Reading a nanobody interface, one mutant at a time

The surface covered by this nanobody is a patch of strands and proline-rich loops on an Ig-like domain-containing protein from Actinomadura. It is largely uncharged, with many small side chains such as serine, threonine, alanine and valine. The structures and binding outcomes that follow all come from computation, and none has been measured.

Target sequence: MRSLTALFLLLCAACTSHDPPKAAQPKPGPCESGDVTLTARRGERPPPLCLTVGAVLRVVAEPSSRQPWSPLTSTDEQVLSCVSRPGSEGTITATCTARRPGRATVATVTAPFPGDPRGPAQFRWTRQIEVVAHGRA

Starting nanobody: QVQLQESGGGLVQPGGSLRLSCAASGSISSINIRGWYRQVPGKERELVATINSAGDTVFADSARGRFTISRGNAKNTVYLQMNNLKPEDTAVYYCWSLRIPPDFTDTWGQGTQVTVSS

The two are predicted to dock like this:
């Protein structure tokens, strides 16, 4: 069968990156070497972020009084070390330092709705972080 | 699969103290956030405190200043120290854990009764 599908599959196999092509995929930024500030909002799915060793990531979660945000958690504290402080209105502020090359995910979640374990789903916020050595962007 | 077991609940007079324990077993290497919720009979379940793997904490307003949360890493146990207890603290206290990536998976304990009355 001669078709655009066959040609598309061949082109897709040659052009497919690690992230599948979705028209709305947020662009990855360049690797950051300074301070970066992000706002964590419900329903957002920000693109992966690249940091150089020594960069500082600051995350501020939007207010969530009825479902407070958890402390921000890094899946690999050796790569990206985070310290969180709670604020008013259920907010969380975290400061993360890029320590070693590698990958980590930072995440925070709202508490479940009070009084009903089957209540509204937790909202979650995650960001994939790649840490590179200085001069290797 | 994670299993959570609470202990340390009981009856205490106002102004007293209790220490709750939550031991985790099973696939515990992936647990990232631990915490305590409570439910007063006839009311909604509410957050009491959370702690992450870095030791950072969040407390509900009703608990701040009176309760502390800590980890005992050797047994993967989380503690809730409750001081200056009030009748309003009477509730079933549930241990909770959350695994983060690759998915968000909650696990709940069976609950332990705390009763504060004279």

Residues are numbered sequentially along each chain, without an antibody numbering scheme. The binder approaches with its three variable loops, CDR1, CDR2 and CDR3, and part of its framework. Every change is in the binder. Each mutant is built on the baseline, the best design so far, and replaces it only by scoring above it.

1. Q: Binder Asn52 in CDR2 packs against target Pro71 and hydrogen-bonds to the Leu72 backbone, while Ile100 in CDR3 rests on Thr73 and Ala107. What do N52S and I100L do together? A: The mutant scores below the baseline. The calculation cannot place it with confidence, so there are no reliable contacts to explain the result or separate the two changes.

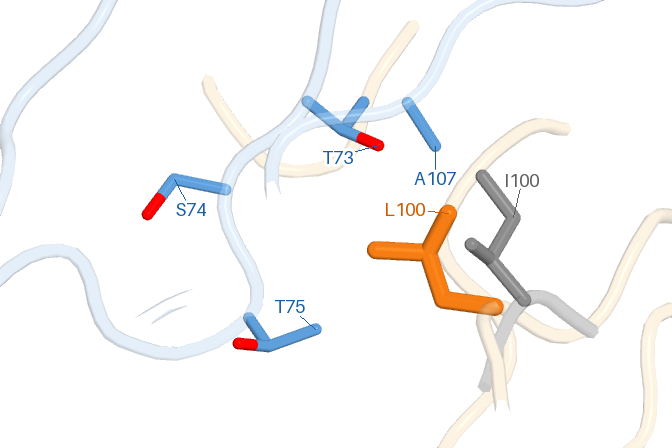
The I100L change near target Thr73, Ser74, Thr75 and Ala107, with the old side chain gray, the new one orange and target residues blue. Each close-up shows one of several predicted models, with close polar atoms joined by dashes; the discussion ignores those that don't recur across predictions.

2. Q: Binder Ile33 in CDR1 touches target Ser70, and Thr57 in CDR2 only grazes Pro71 and Pro86. How does I33L with T57F fare? A: The predicted effect is positive, and both changes enter the baseline. Leu33 still touches Ser70, and Phe57 remains at the fringe of the interface. The contacts do not explain the gain, and neither change can be credited alone.

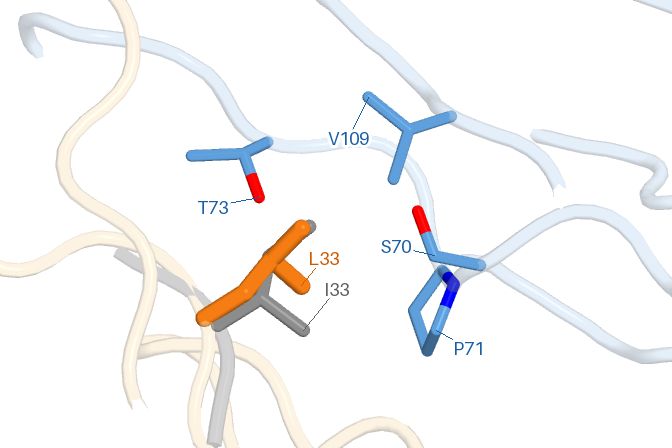
I33L beside target Ser70, Pro71, Thr73 and Val109.

3. Q: With binder Leu33 on target Ser70 and Phe57 skimming Pro71 and Pro86, what follows from L33F and F57T? A: The calculation strongly disfavors the pair. Phe33 reaches target Ser70, Thr73 and Thr108, binder Ser53 gains a hydrogen bond to Thr73, and Thr57 stays marginal. More contacts need not mean a better fit: the ring may be too bulky at 33, or losing Phe57 may be costly.

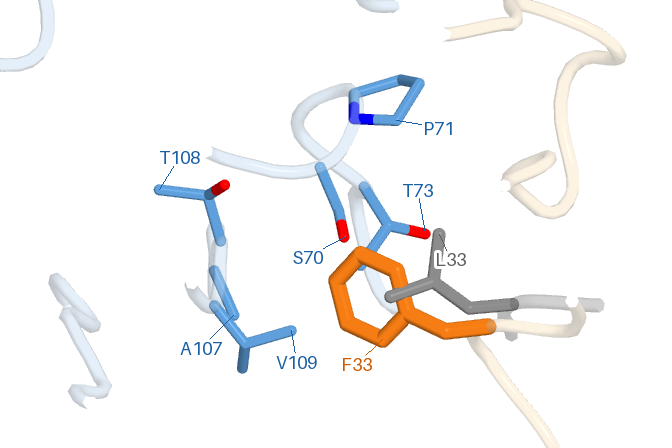
L33F among target Ser70, Pro71, Thr73, Thr108 and Val109.

4. Q: Starting again from Leu33 against target Ser70 and Phe57 near Pro71 and Pro86, what about L33M with F57T? A: This mutant scores below the baseline. Met33 touches target Ser70 and Thr73, while Thr57 hardly engages. The drop is smaller than with Phe33 in the same background, suggesting that a flexible chain fits here more easily than a rigid ring. The share owed to F57T remains unknown.

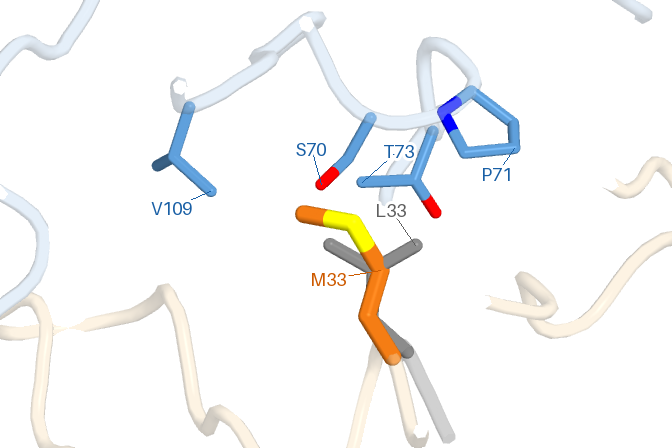
L33M with target Ser70, Pro71, Thr73 and Val109.

5. Q: Binder Leu33 contacts target Ser70, and Thr50 in CDR2 just brushes Ser70 and Pro71. What is the effect of L33F plus T50N? A: It is predicted to be negative. The nanobody adopts a different pose, with Phe33 on target Pro71, Thr73, Cys82 and Val83, and Asn50 hydrogen-bonded to the Ser84 backbone. The shift hints that the pair suits the original arrangement poorly.

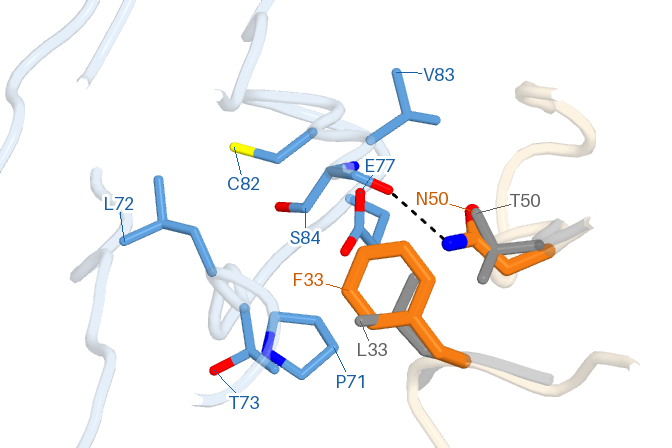
L33F and T50N near target Pro71, Thr73, Cys82, Val83 and Ser84, with the old binder laid onto the new pose.

6. Q: Binder Thr50 makes little contact with target Ser70 and Pro71. Asp56, also in CDR2, packs on Pro71, Val83 and Ser84 and hydrogen-bonds to the Ser84 backbone. How do T50W and D56N compare? A: The mutant scores above the baseline, and both changes are kept. Trp50 spreads across target Pro68, Trp69, Ser70, Pro71, Thr110 and Ala111. Asn56 preserves the aspartate's contacts without its charge, and binder Asn52 adds a hydrogen bond to Thr73. The broad indole ring plausibly fills space that threonine leaves empty, although this pair does not isolate its contribution.

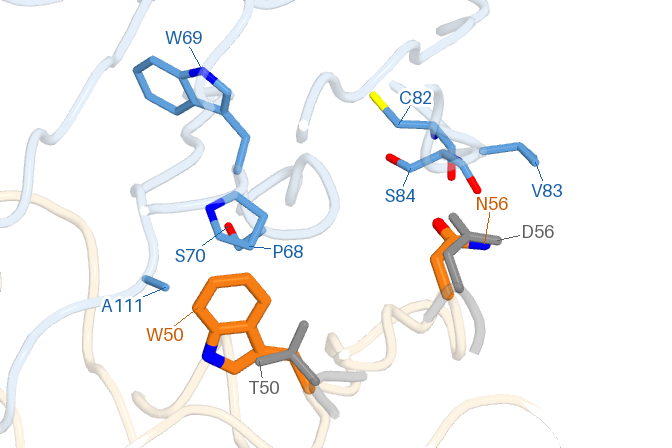
T50W and D56N with target Pro68, Trp69, Ser70, Val83, Ser84 and Ala111.

7. Q: Binder Trp50 now covers the target's Pro68 to Pro71 stretch, Thr110 and Ala111, while Val58 in CDR2 lies on Pro71 and Pro86. What happens with W50T and V58T? A: The predicted effect is strongly negative. Thr50 scarcely reaches target Ser70 and Pro71, and Thr58 keeps only Pro71. Stripping away so much nonpolar packing is the likely cause, with the split between the changes unresolved.

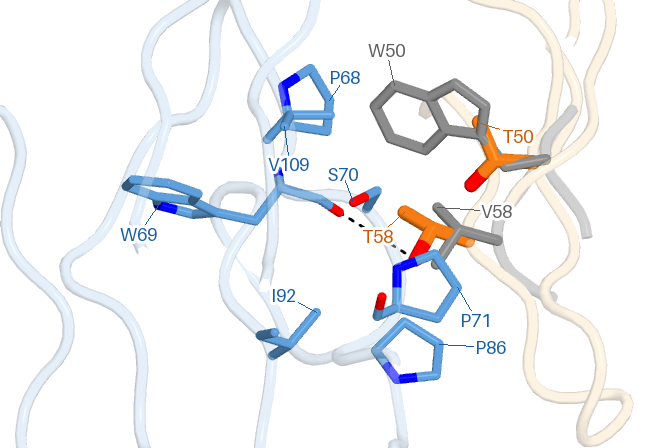
W50T and V58T near target Pro68, Trp69, Ser70, Pro71 and Pro86.

8. Q: Binder Pro101 in CDR3 sits against target Thr75 and Thr105. What does P101D do? A: The calculation favors it, so Asp101 joins the baseline. It retains the Thr75 contact and hydrogen-bonds to Thr105. Binder Ile100 gains Thr75 and Glu44 gains Pro117, while binder Asn32, Leu33 and Leu98 each lose a contact. A carboxylate suits a threonine hydroxyl, but removing proline's backbone constraint may also let the loop settle differently.

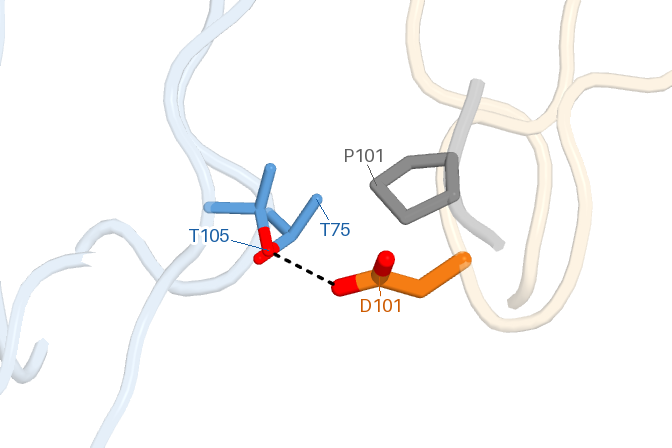
P101D beside target Thr75 and Thr105.

9. Q: Binder Ser53 in CDR2 lightly touches target Thr73 and Ser74, and Asp101 touches Thr75 and hydrogen-bonds to Thr105. Where do S53D and D101I leave the design? A: About level with the baseline, which stands. Asp53 finds no stable partner, and Ile101 keeps only Thr75. Binder Asn56 gains a hydrogen bond to the target's Cys82 backbone. Unless the changes offset each other, the bond to Thr105 seems dispensable.

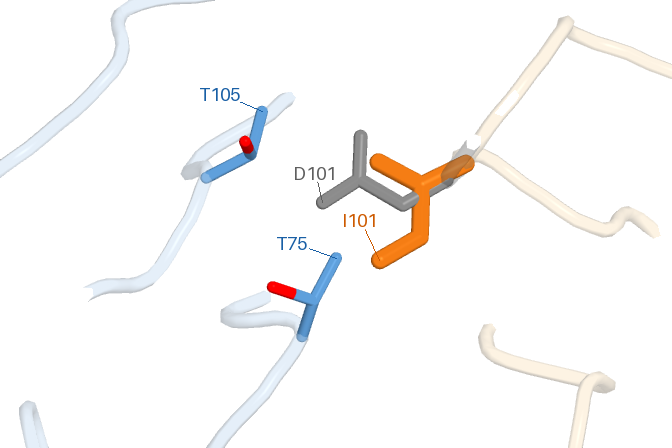
D101I beside target Thr75 and Thr105.

10. Q: Binder Val58 bridges target Pro71 and Pro86. How does V58S score? A: Much like the baseline, so valine stays. Ser58 touches only Pro86, and binder Asn52 and Asn56 also lose Pro71, while Ala54 picks up target Glu77. A small polar residue is tolerated, which suggests that valine's packing contributes little.

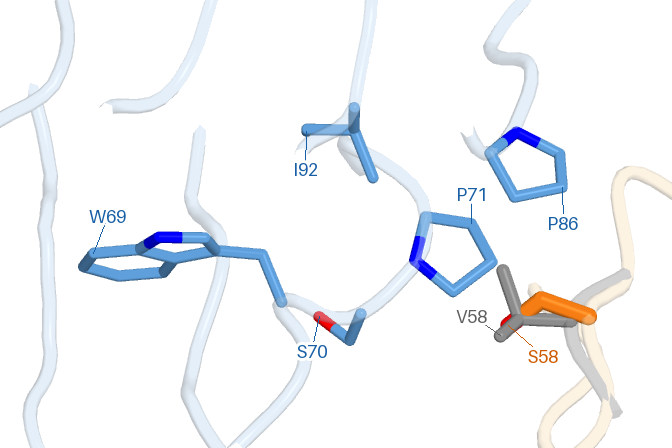
V58S near target Trp69, Pro71, Pro86 and Ile92.

11. Q: Binder Asn56 lies against target Pro71, Val83 and Ser84, with a hydrogen bond to the Ser84 backbone. What is the result of N56T? A: The mutant scores far below the baseline. Thr56 keeps Pro71 and Ser84 but loses Val83 and the hydrogen bond. Binder Asn52 and Ile100 also come away from target Thr73. Threonine branches close to the backbone and has less reach, so it may seat CDR2 poorly against this strand.

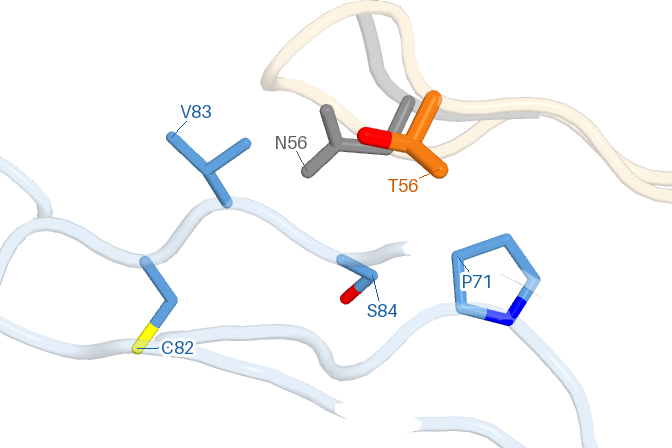
N56T with target Pro71, Cys82, Val83 and Ser84.

12. Q: Binder Asn52 packs on target Pro71 and Thr73 and hydrogen-bonds to Thr73 and the Leu72 backbone. Phe104 in CDR3 covers Ala107, Val109, Arg124 and Thr126. What comes of N52T with F104S? A: The pair is heavily disfavored by the calculation. Thr52 retains the packing but neither hydrogen bond, and Ser104 touches only Arg124. Serine cannot replace an aromatic ring lying across the target's strands, a likely cost, though the change at 52 may contribute.

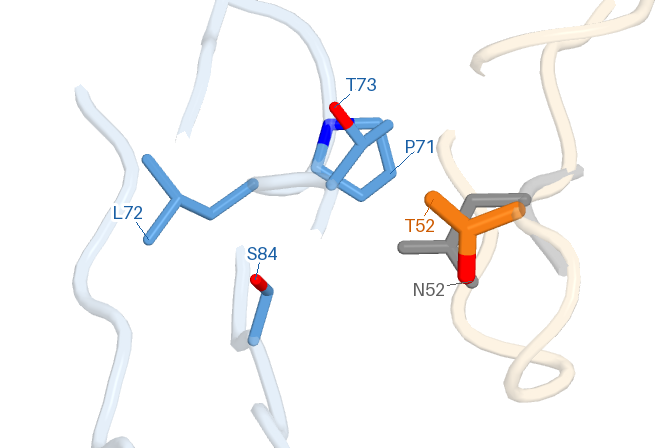
N52T near target Pro71, Leu72, Thr73 and Ser84.

13. Q: Binder Ile100 contacts target Thr73, Thr75, Thr105 and Ala107. What does I100F bring? A: The predicted effect is neutral, and isoleucine remains. Phe100 touches just Thr73 and Ala107, and binder Asp101 loses its bond to Thr105. Meanwhile binder Leu33 and Leu98 regain target Ser70 and Val109, so the losses and gains may balance.

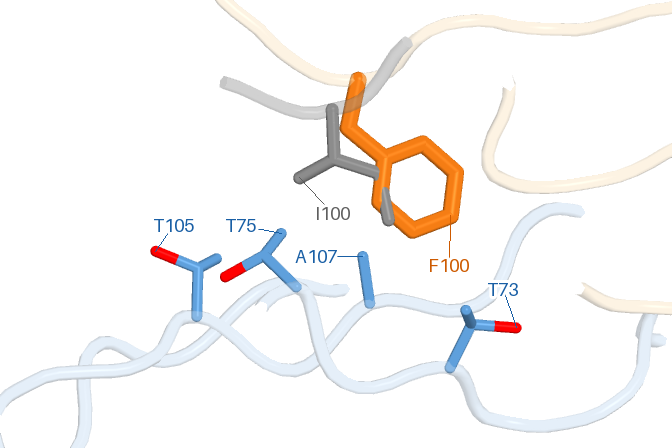
I100F among target Thr73, Thr75, Thr105 and Ala107.

14. Q: Binder Trp50 spans the target's Pro68 to Pro71 stretch, Thr110 and Ala111, and Val58 meets Pro71 and Pro86. How does W50N with V58M perform? A: It scores below the baseline. Asn50 makes only glancing contact with Ser70 and Pro71. Met58 keeps both prolines and adds target Pro68, but that extra reach apparently cannot make up for the missing ring.

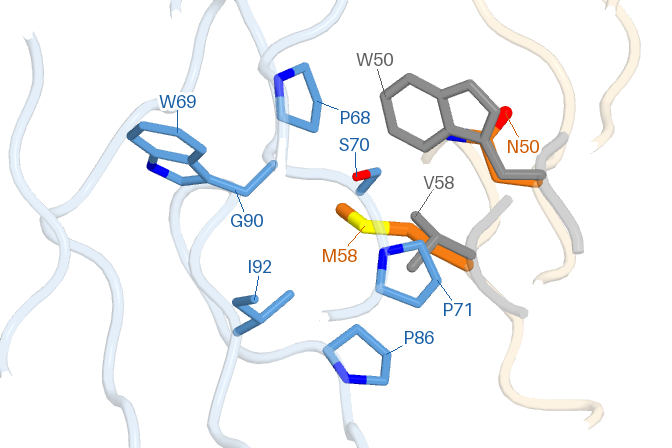
W50N and V58M near target Pro68, Trp69, Ser70, Pro71 and Pro86.

15. Q: Binder Asp101 rests on target Thr75 and hydrogen-bonds to Thr105. What does the calculation make of D101Y? A: It finds little difference, and aspartate is retained. Tyr101 packs on Thr105 without the hydrogen bond. Since aspartate, tyrosine and isoleucine (alongside S53D) all score similarly, the earlier gain may owe more to removing proline than to any particular contact.

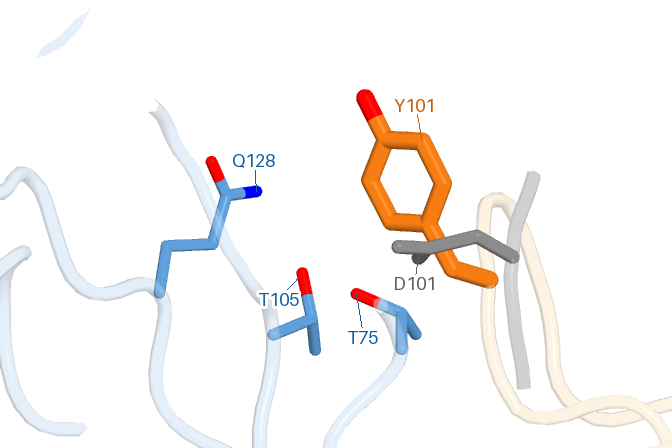
D101Y near target Thr75, Thr105 and Gln128.

16. Q: Binder Asn52 touches target Pro71 and hydrogen-bonds to Leu72 and Thr73, while Ile100 meets Thr73, Thr75, Thr105 and Ala107. What about N52S with I100V? A: The mutant roughly ties with the baseline and is not adopted. Ser52 is nearly out of contact, Val100 loses only Thr73, and binder Tyr37 gains a hydrogen bond to target Gln122. Asn52's bonds thus look replaceable here. That casts suspicion on I100L in the first mutant and F104S in the twelfth, without proving either responsible.

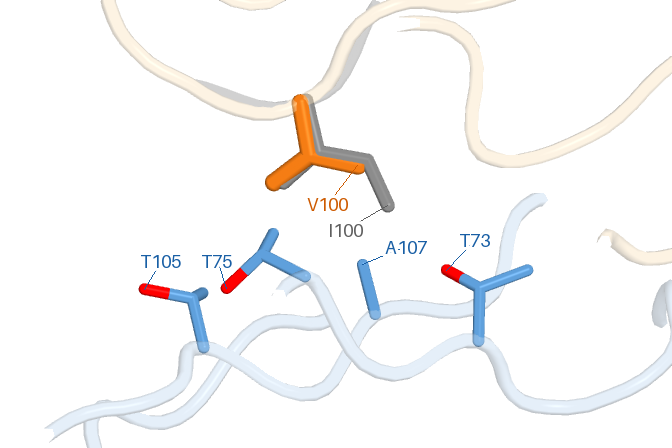
I100V among target Thr73, Thr75, Thr105 and Ala107.

17. Q: Binder Trp50 lies over target Pro68, Trp69, Ser70, Pro71, Thr110 and Ala111. What does W50N do by itself? A: Its predicted effect is negative. Asn50 only skims Ser70 and Pro71, and binder Glu44 and Leu47 in the framework lose target Pro117 and Ala111. This single change shows that the calculation prefers tryptophan, probably because its flat face covers proline-rich surface that a small amide cannot.

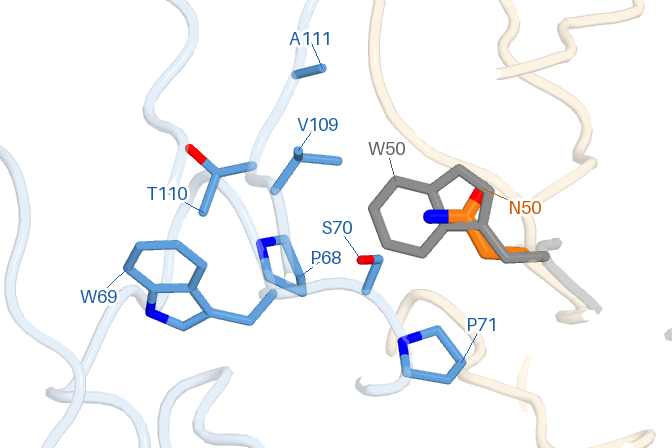
W50N near target Pro68, Trp69, Ser70, Pro71, Thr110 and Ala111.

18. Q: Binder Asn56 packs on target Pro71, Val83 and Ser84 and hydrogen-bonds to the Ser84 backbone. How does N56H turn out? A: It scores about the same, leaving the baseline unchanged. His56 keeps all three packing contacts but lacks the hydrogen bond. Set beside threonine, this suggests that shape and reach toward Val83 matter more than the bond.

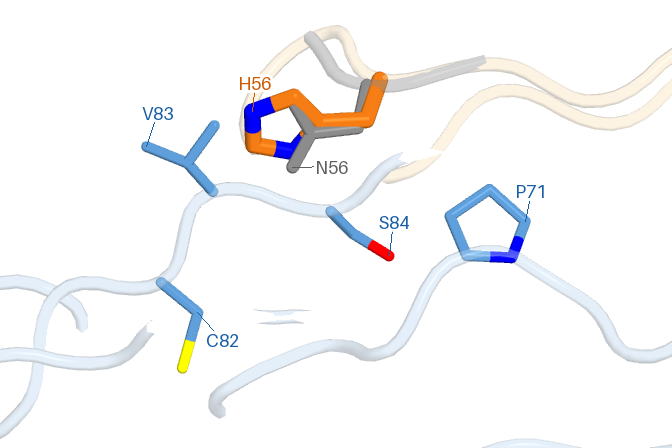
N56H with target Pro71, Cys82, Val83 and Ser84.

The best design overall is the baseline reached with mutant 8, carrying I33L, T50W, D56N, T57F and P101D. It scores far above the starting nanobody, and its interface is predicted with confidence.

Final nanobody: QVQLQESGGGLVQPGGSLRLSCAASGSISSINLRGWYRQVPGKERELVAWINSAGNFVFADSARGRFTISRGNAKNTVYLQMNNLKPEDTAVYYCWSLRIDPDFTDTWGQGTQVTVSS

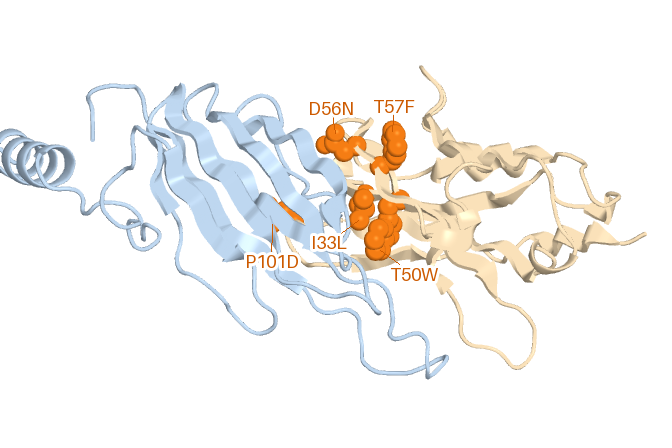
The final complex, with the target pale blue, the binder pale orange and side chains that differ from the start as orange spheres.

What does this target want from a binder? The predictions favor broad aromatic packing at two sites: binder Trp50 over the target's Pro68 to Pro71 loop, Thr110 and Ala111, and probably Phe104 over Ala107, Val109, Arg124 and Thr126. At binder position 56, they favor a flat polar group, such as asparagine or histidine, that reaches target Val83. Leu33 and Phe57 are favored as a pair, with their separate roles unresolved.

Other binder positions appear more forgiving. Position 100 accepts isoleucine or phenylalanine, 58 accepts valine or serine, and Ser52 with Val100 is tolerated. Position 101 takes charged or nonpolar side chains, with aspartate preferred to proline. The predictions argue against small residues at 50, threonine at 56 and, less certainly, serine at 104 or phenylalanine at 33. On this surface, a well-fitting shape appears to count for more than any single hydrogen bond.